Side-chain swaps in a minibinder against a BON domain-containing protein

The target is a BON domain-containing protein from Burkholderiaceae.

Target sequence: MAGAHAQMAGSDAEPTTAVSGTADKKALKAANRKFQKTVMRSLSQTRGLDASNILVVARGAVVTLAGSVPKAEQVELAVSTARAVSGVSEVRNDLTIRPEGL

Starting binder sequence: SYAEELLNFVALTDPEASDEEKRKYRTALREMAKSPKGRRMIEEVVRKIRAHYDELERLGREYIREFRRDNPKASLAVVAMALMYFIREEMSN

Modelled complex:
Amino acid sequence: MAGAHAQMAGSDAEPTTAVSGTADKKALKAANRKFQKTVMRSLSQTRGLDASNILVVARGAVVTLAGSVPKAEQVELAVSTARAVSGVSEVRNDLTIRPEGL
Amino acid sequence: SYAEELLNFVALTDPEASDEEKRKYRTALREMAKSPKGRRMIEEVVRKIRAHYDELERLGREYIREFRRDNPKASLAVVAMALMYFIREEMSN
Repeated sequence: MAGAHAQMAGSDAEPTTAVSGTADKKALKAANRKFQKTVMRSLSQTRGLDASNILVVARGAVVTLAGSVPKAEQVELAVSTARAVSGVSEVRNDLTIRPEGL
Repeated sequence: SYAEELLNFVALTDPEASDEEKRKYRTALREMAKSPKGRRMIEEVVRKIRAHYDELERLGREYIREFRRDNPKASLAVVAMALMYFIREEMSN
């Protein structure tokens, strides 16, 4: 769905503007880290998902899920949960399945 | 070794890590280092730590404190992975 702008989702949604023609790398990195926290919080609040070994890495609107989950069905749950977060355009799945013990 | 340097840096920046967690992480680092990709990632991160030690110690401690506040159940392996990604991004030019 190209062309859809991130809009006011929730009450005080920040406007998403493409004004980074001369990107400030420091500010971009900080925005990515803030976005990572938002996605991580959503994963942590999801029932049936053990997010304790999941790492979220954001680069713009592309989110990578790294680390592991204990069961295969949790991979799909994590990806769908991350995809549902406002502002995420792509989720890259780099999760592995690791039963607890290693 | 590079893996031991990384472990030491992780321990320095994450005061909440227990001795048992550090032992488990050392084992996980050895397994990561068995693959060429894992070895390259560890080496890249350690080289950046060597080049920017004081800055990364300061920024890393702040980042880890914030990360653990937001992820109170995170294992040391996850904390360390987050720190490695942070270092790669922070020193990326």

The structures and outcomes described here are computed predictions, and none has been checked by measurement.

The first variant swaps F to D at position 67 and F to S at position 86 of the binder. In the starting design, F67 on helix 4 rests against target L55, and F86 on helix 5 lies against target R33. The pair is expected to hurt, and the binder no longer has a reliable placement. Small polar side chains probably cannot cover the surface that the two rings did. The starting design remains the parent sequence, the one on which new swaps are made.

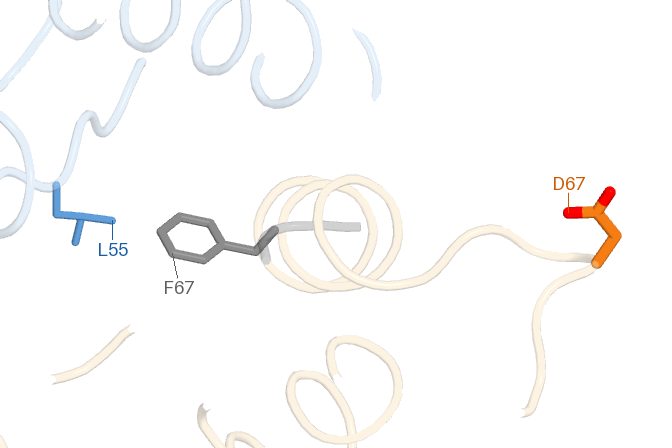
F to D at position 67, overlaid on the parent's pose near target L55, with the old side chain gray, the new one orange and the target blue. Here and below, any dashes link polar atoms that lie close in one sampled model; the discussion ignores those that don't recur across predictions.

Next comes A to G at position 74, a binder loop residue that only grazes target S52. This swap is expected to help, and it enters the parent sequence. G74 brushes target S52 and N53, while binder Y63 and E66 ease away from target R33 and K37, and binder E90 loses a backbone hydrogen bond to target K29. These contacts do not readily explain the gain.

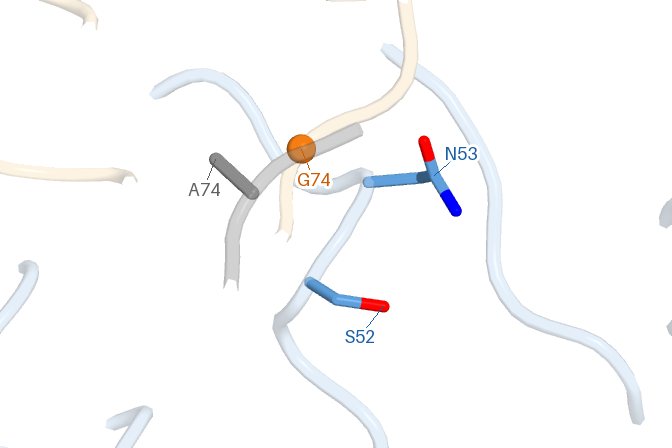
A to G at position 74, beside target S52 and N53.

The third variant combines F to I at position 67, D to L at 70, K to R at 73 and M to I at 81. In the parent, F67 meets target L55, D70 forms a salt bridge with target K37, K73 skims target S52, and M81 covers target L55, A66 and G67. Together the swaps are expected to hurt badly, leaving no dependable binding mode. Isoleucine is hydrophobic, but it may lack the reach of phenylalanine or methionine.

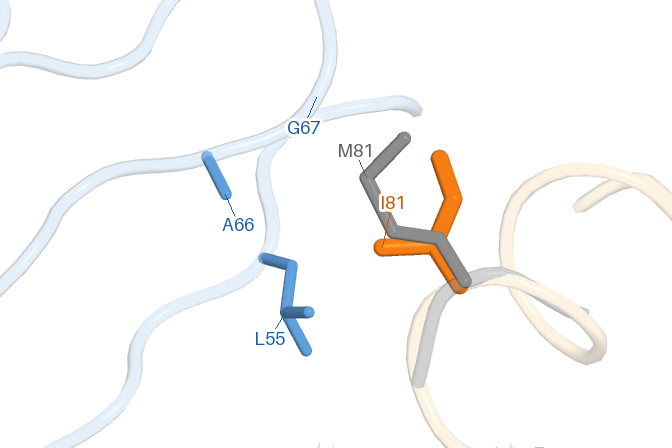
M to I at position 81, overlaid on the parent's pose, with target L55, A66 and G67.

Another variant swaps M to H at position 81 and E to F at position 90. M81 lies across target L55, A66 and G67, and E90 makes salt bridges with target K29 and R33. This is expected to hurt greatly, and the binder's position becomes uncertain. A plausible reason is a double mismatch, with a polar ring facing leucine and an uncharged ring facing positive charges.

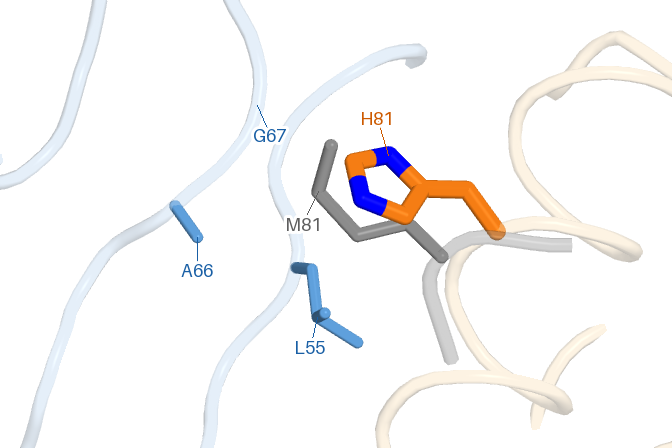
M to H at position 81, near target L55, A66 and G67.

Four swaps come together next: Y to Q at position 63, N to Y at 71, S to L at 75 and F to E at 86. Y63 and N71 lightly touch target R33 and M40 respectively, S75 hydrogen-bonds with target N53, and F86 leans on target R33. The set is expected to hurt severely, with no convincing complex. Leucine has no hydroxyl to offer target N53, which may be part of the cause.

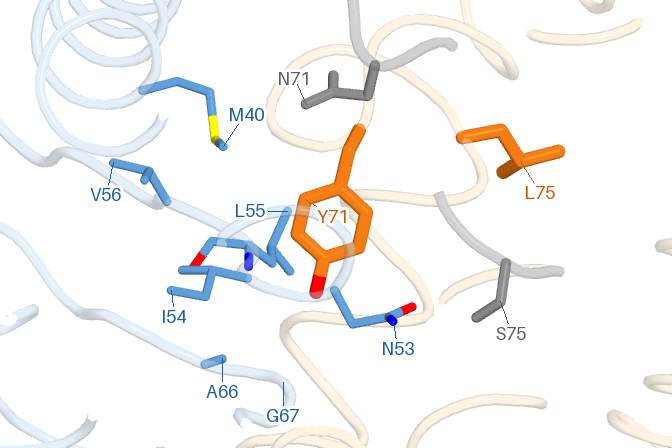
S to L at position 75 and N to Y at 71, overlaid on the parent's pose, with target residues including M40, N53 and L55.

The sixth variant carries D to N at position 70, S to T at 75, Y to P at 85 and E to Q at 89. D70 and E89 pair with target K37 and R59, and S75 bonds with target N53. Y85 lies over target L55, V57 and A66 and hydrogen-bonds to target D94. These swaps are expected to hurt a great deal, and no clear docking emerges. Proline removes a broad ring and probably distorts helix 5, while the amides give up both salt bridges.

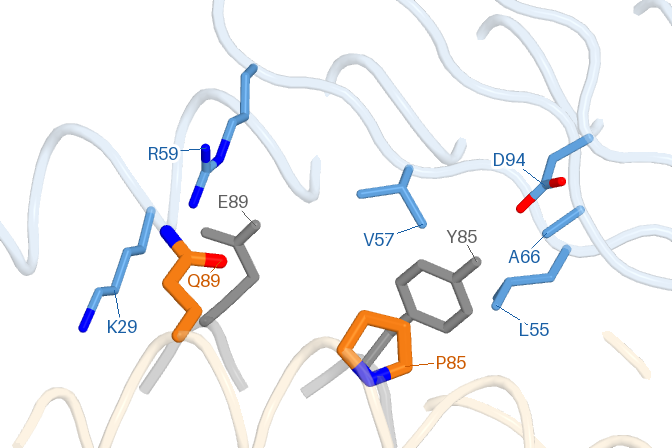
Y to P at position 85 and E to Q at 89, overlaid on the parent's pose, with target residues including L55, V57, R59 and D94.

L to K at position 12 and P to E at position 36 alter binder helices 1 and 3, at sites with no lasting target contact. They are expected to make little difference, so the parent sequence is kept. The new side chains also stay clear of the target, which likely explains the indifference.

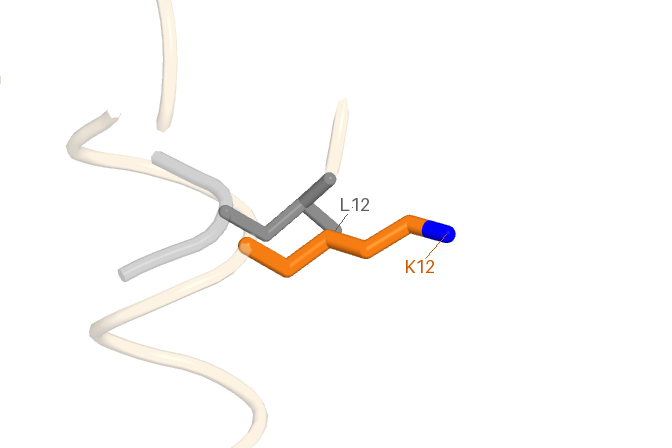
L to K at position 12, with no target residue near enough to draw.

A single swap, E to L at position 89, replaces the glutamate that forms a salt bridge with target R59. It is expected to hurt. The binder cannot be placed with confidence, perhaps because this variant leaves the arginine without an acidic partner.

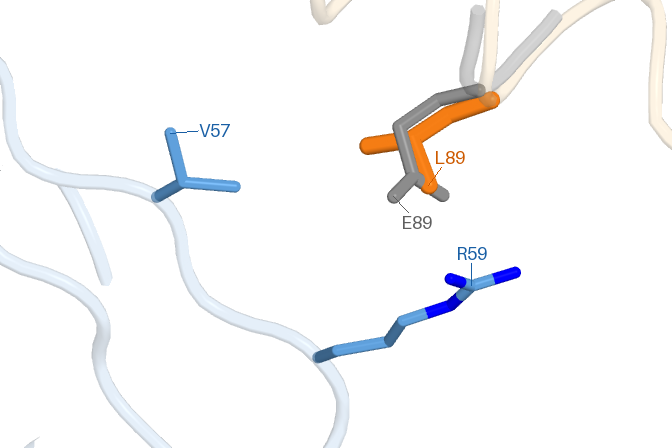
E to L at position 89, beside target V57 and R59.

The ninth variant swaps A to V at position 82, where the alanine on helix 5 sits against target L55. Small as it is, the change is expected to hurt badly, and the complex is no longer well defined. Space here is probably too tight for a branched side chain, and valine also suits helices less well than alanine.

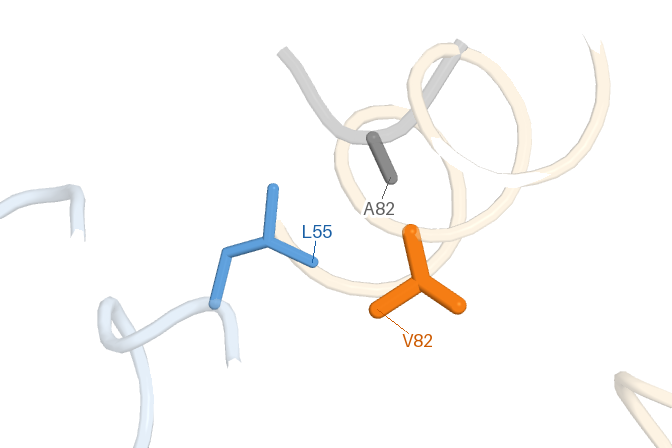
A to V at position 82, next to target L55.

Next are E to I at position 66, D to E at 70, S to H at 75 and M to I at 81. E66 grazes target K37, D70 pairs with that lysine, S75 bonds to target N53, and M81 covers target L55, A66 and G67. The combination is expected to hurt greatly and yields no trustworthy placement. Histidine may crowd the loop and isoleucine may fit poorly at 81, but their effects cannot be separated.

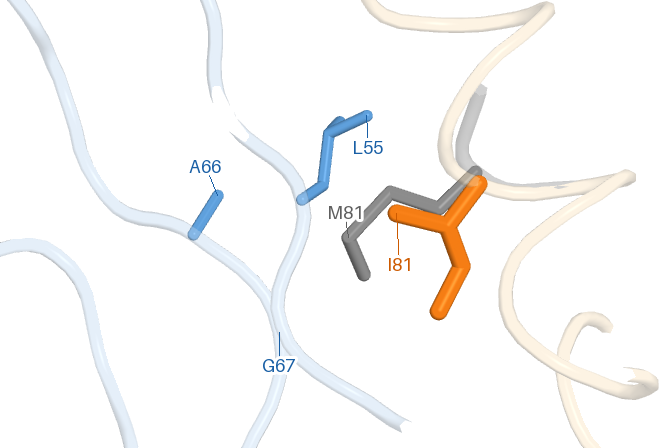
M to I at position 81, with target L55, A66 and G67.

The eleventh variant swaps K to E at binder position 37, R to I at 88, E to L at 89 and S to E at 92. Binder K37 and R88 have no persistent target contact, while E89 forms a salt bridge with target R59 and S92 just reaches it. This set is expected to help, and all four swaps join the parent sequence.

Now L89 rests against target R59, I88 brushes it and E92 supplies the salt bridge, while binder E37 stays off the interface. Binder N93 gains a backbone hydrogen bond to target K25, but D70 loses its bridge to target K37 and M81 its packing against target A66 and G67. Since leucine at 89 was unfavorable alone, its value seems to depend on context, plausibly on E92 taking over the charge pairing. No swap can be credited individually.

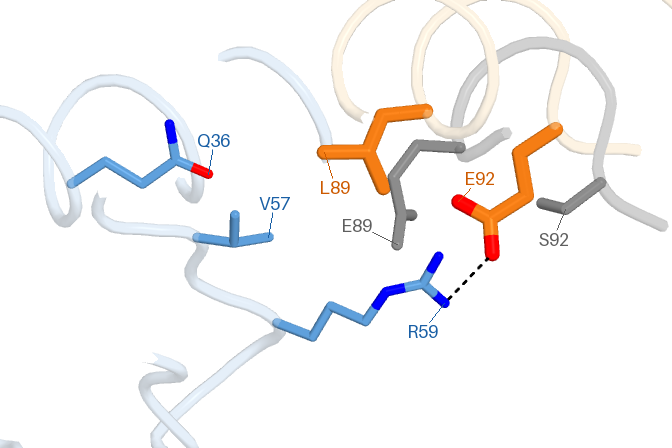
E to L at position 89 and S to E at 92, with target Q36, V57 and R59.

T to V at position 13 is then paired with G to S at position 74. T13 on helix 1 makes no regular target contact, and G74 skims target S52 and N53. The pair is expected to help greatly, and both swaps are carried forward. S74 hydrogen-bonds to the backbone of target S52, V13 remains off the interface, and binder N93 loses its bond to target K25. Anchoring the loop is the likelier explanation, though V13 could contribute through the binder's fold.

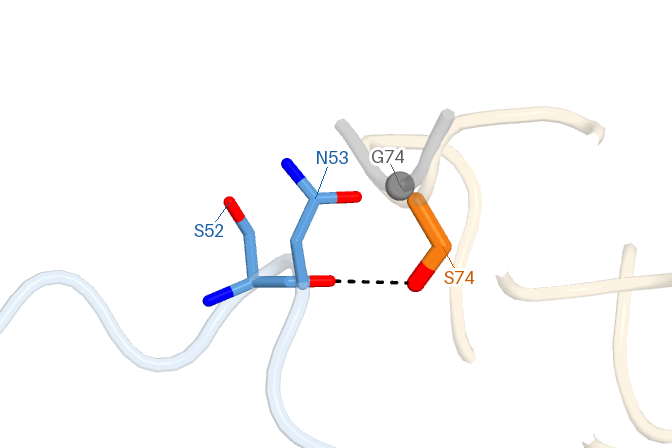
G to S at position 74, beside target S52 and N53.

The next variant swaps K to G at position 73 and M to G at position 81. K73 lightly touches target S52 and N53, and M81 presses on target L55. The swaps are expected to hurt severely. G73 has no stable contact and G81 scarcely reaches target L55. Binder F67 also leaves that leucine, and S74 and S75 lose their backbone hydrogen bonds with target S52 and N53. The glycines probably hollow out the hydrophobic patch and loosen the loop.

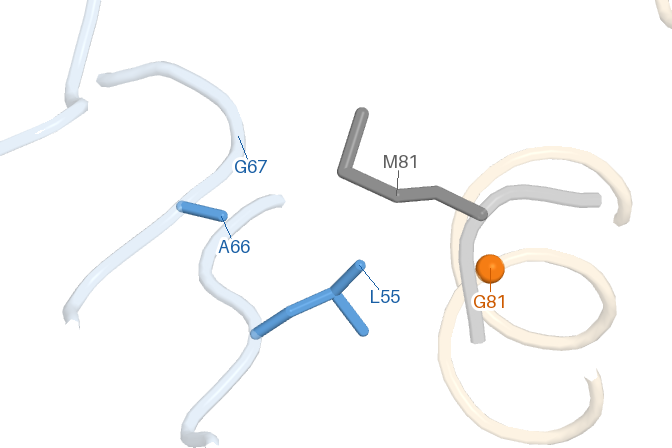
M to G at position 81, near target L55, A66 and G67.

At the binder's C-terminal end, a variant makes L to V at position 89, E to D at 90, E to D at 92 and N to L at 93. L89 and E92 engage target R59, E90 has a backbone hydrogen bond to target K29 and a salt bridge with target R33, and N93 grazes target K25. These swaps are expected to hurt a great deal, leaving the docking unresolved. The charges are unchanged, so the shorter side chains may simply fail to reach their partners.

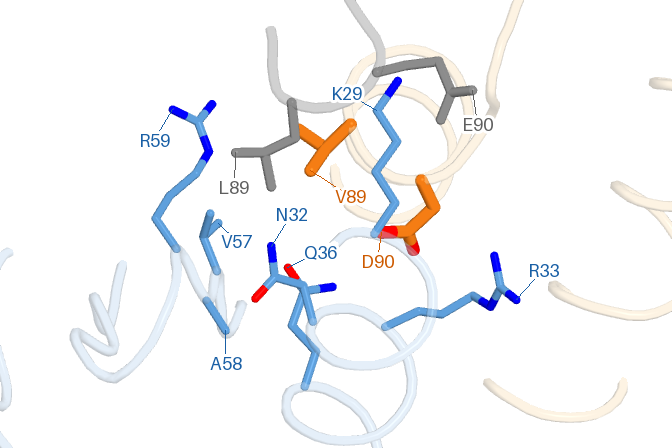
L to V at position 89 and E to D at 90, with target residues including K29, R33 and R59.

K to Q at position 73 and E to F at position 92 replace a light touch on target S52 and N53 and the salt bridge to target R59. This variant is expected to hurt badly, and it has no settled placement. As with the lone leucine swap at 89, target R59 loses its acidic partner, a likely cause.

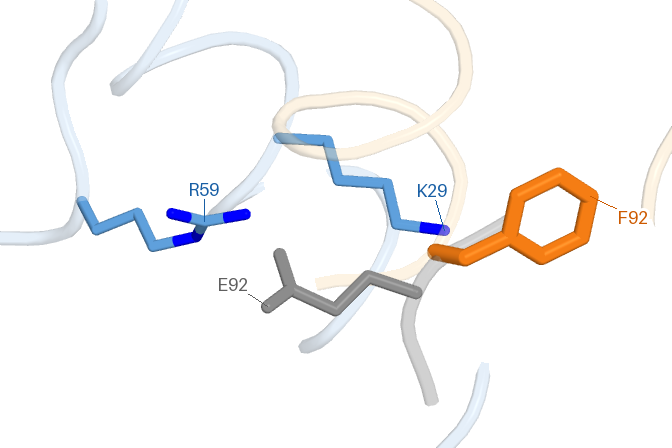
E to F at position 92, overlaid on the parent's pose, with target K29 and R59.

The sixteenth variant swaps M to R at position 81, which contacts target L55, and I to V at position 88, which brushes target R59. Both together are expected to hurt greatly, with no credible complex predicted. Arginine is the stronger suspect, since it brings a charge into a hydrophobic contact on an already positive target surface.

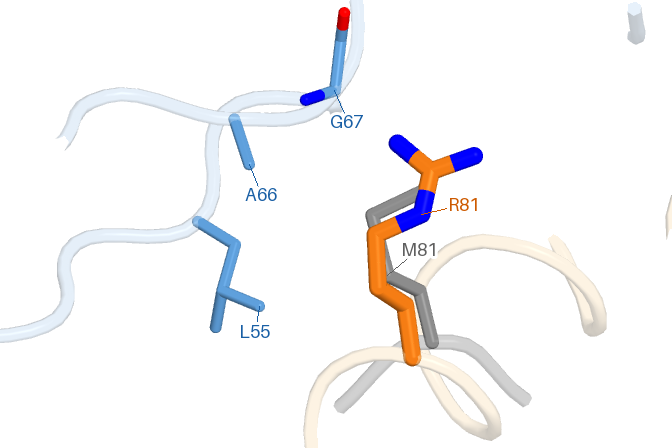
M to R at position 81, near target L55, A66 and G67.

Another combines S to L at position 74, S to Y at 75, Y to W at 85 and E to H at 90. The serines hydrogen-bond with target S52 and N53, Y85 covers target L55 and V57, and E90 engages target K29 and R33. The result is expected to hurt severely, and the binding mode is unclear. Bulkier residues probably disrupt the loop's close fit, and histidine cannot replace the negative charge facing target R33.

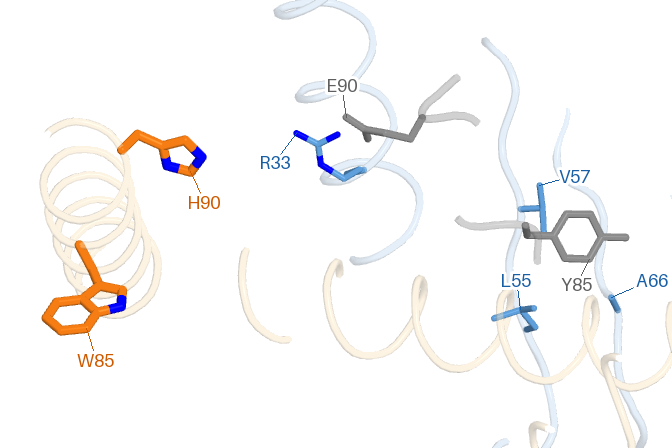
Y to W at position 85 and E to H at 90, overlaid on the parent's pose, with target R33, L55, V57 and A66.

Then come F to P at position 67, S to E at 75, M to F at 81 and E to R at 92. F67 and M81 lie against target L55, S75 bonds with target N53, and E92 pairs with target R59. This set is expected to hurt heavily and gives no reliable arrangement. Proline may disturb helix 4, and arginine at 92 would likely repel target R59.

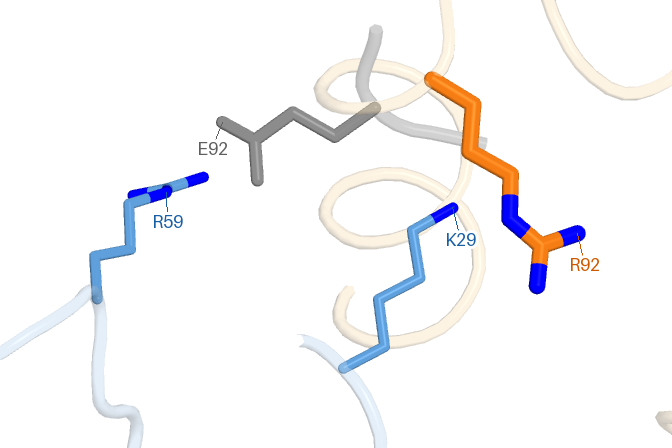
E to R at position 92, overlaid on the parent's pose, with target K29 and R59.

A further variant swaps F to E at position 67 and V to S at position 78, which rest on target L55 and N53 respectively. It is expected to hurt badly, and the binder's location is left in doubt. Both swaps trade nonpolar surface for polar groups, which probably undermines the packing.

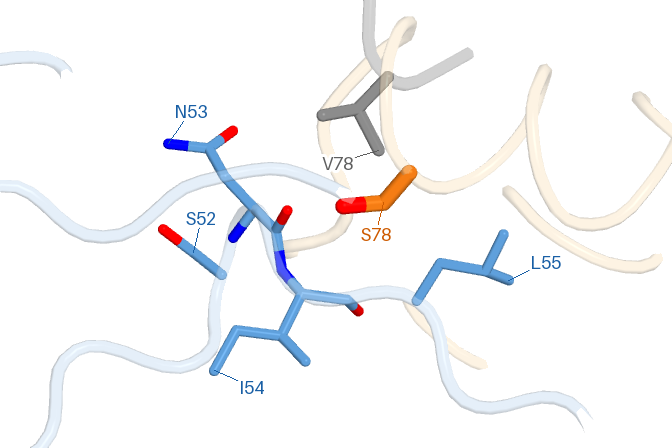
V to S at position 78, with target S52, N53, I54 and L55.

The best design overall is the twelfth variant, which carries V13, E37, S74, I88, L89 and E92. Its swaps are expected to help greatly relative to the start, and its interface is predicted with confidence.

Final binder sequence: SYAEELLNFVALVDPEASDEEKRKYRTALREMAKSPEGRRMIEEVVRKIRAHYDELERLGREYIREFRRDNPKSSLAVVAMALMYFIILEMEN

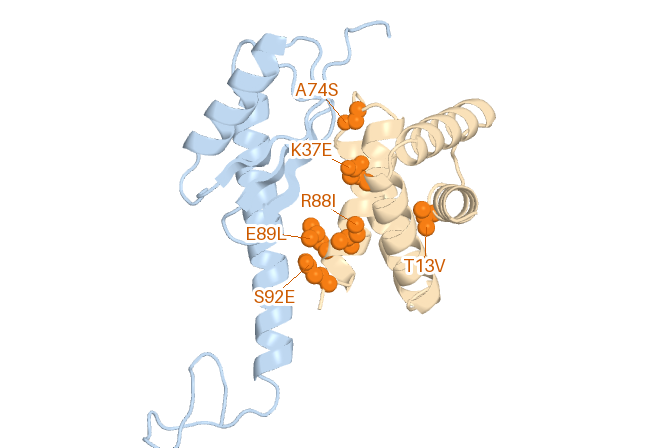
The whole final complex, with the target pale blue, the binder pale orange and side chains that differ from the start as orange spheres.

The predictions favor a binder that surrounds target L55 with hydrophobic side chains of the right shape: aromatic F67, flexible M81, small A82, and Y85, which also covers target V57. Beside this patch, they favor small hydrogen-bonding residues in the loop, with S74 and S75 meeting target S52 and N53, and nonpolar V78 resting on that asparagine. Toward the target's positive residues they favor long acidic side chains, E90 for target R33 and E92 for target R59, with leucine at 89 apparently suitable when a nearby acid pairs with that arginine.

They disfavor valine at 82 and leaving target R59 without an acidic partner, the two warnings backed by single swaps. Less directly, the combined swaps argue against replacing F67 or M81, enlarging the loop serines, shortening the acids at 90 and 92, and putting proline in the contacting helices.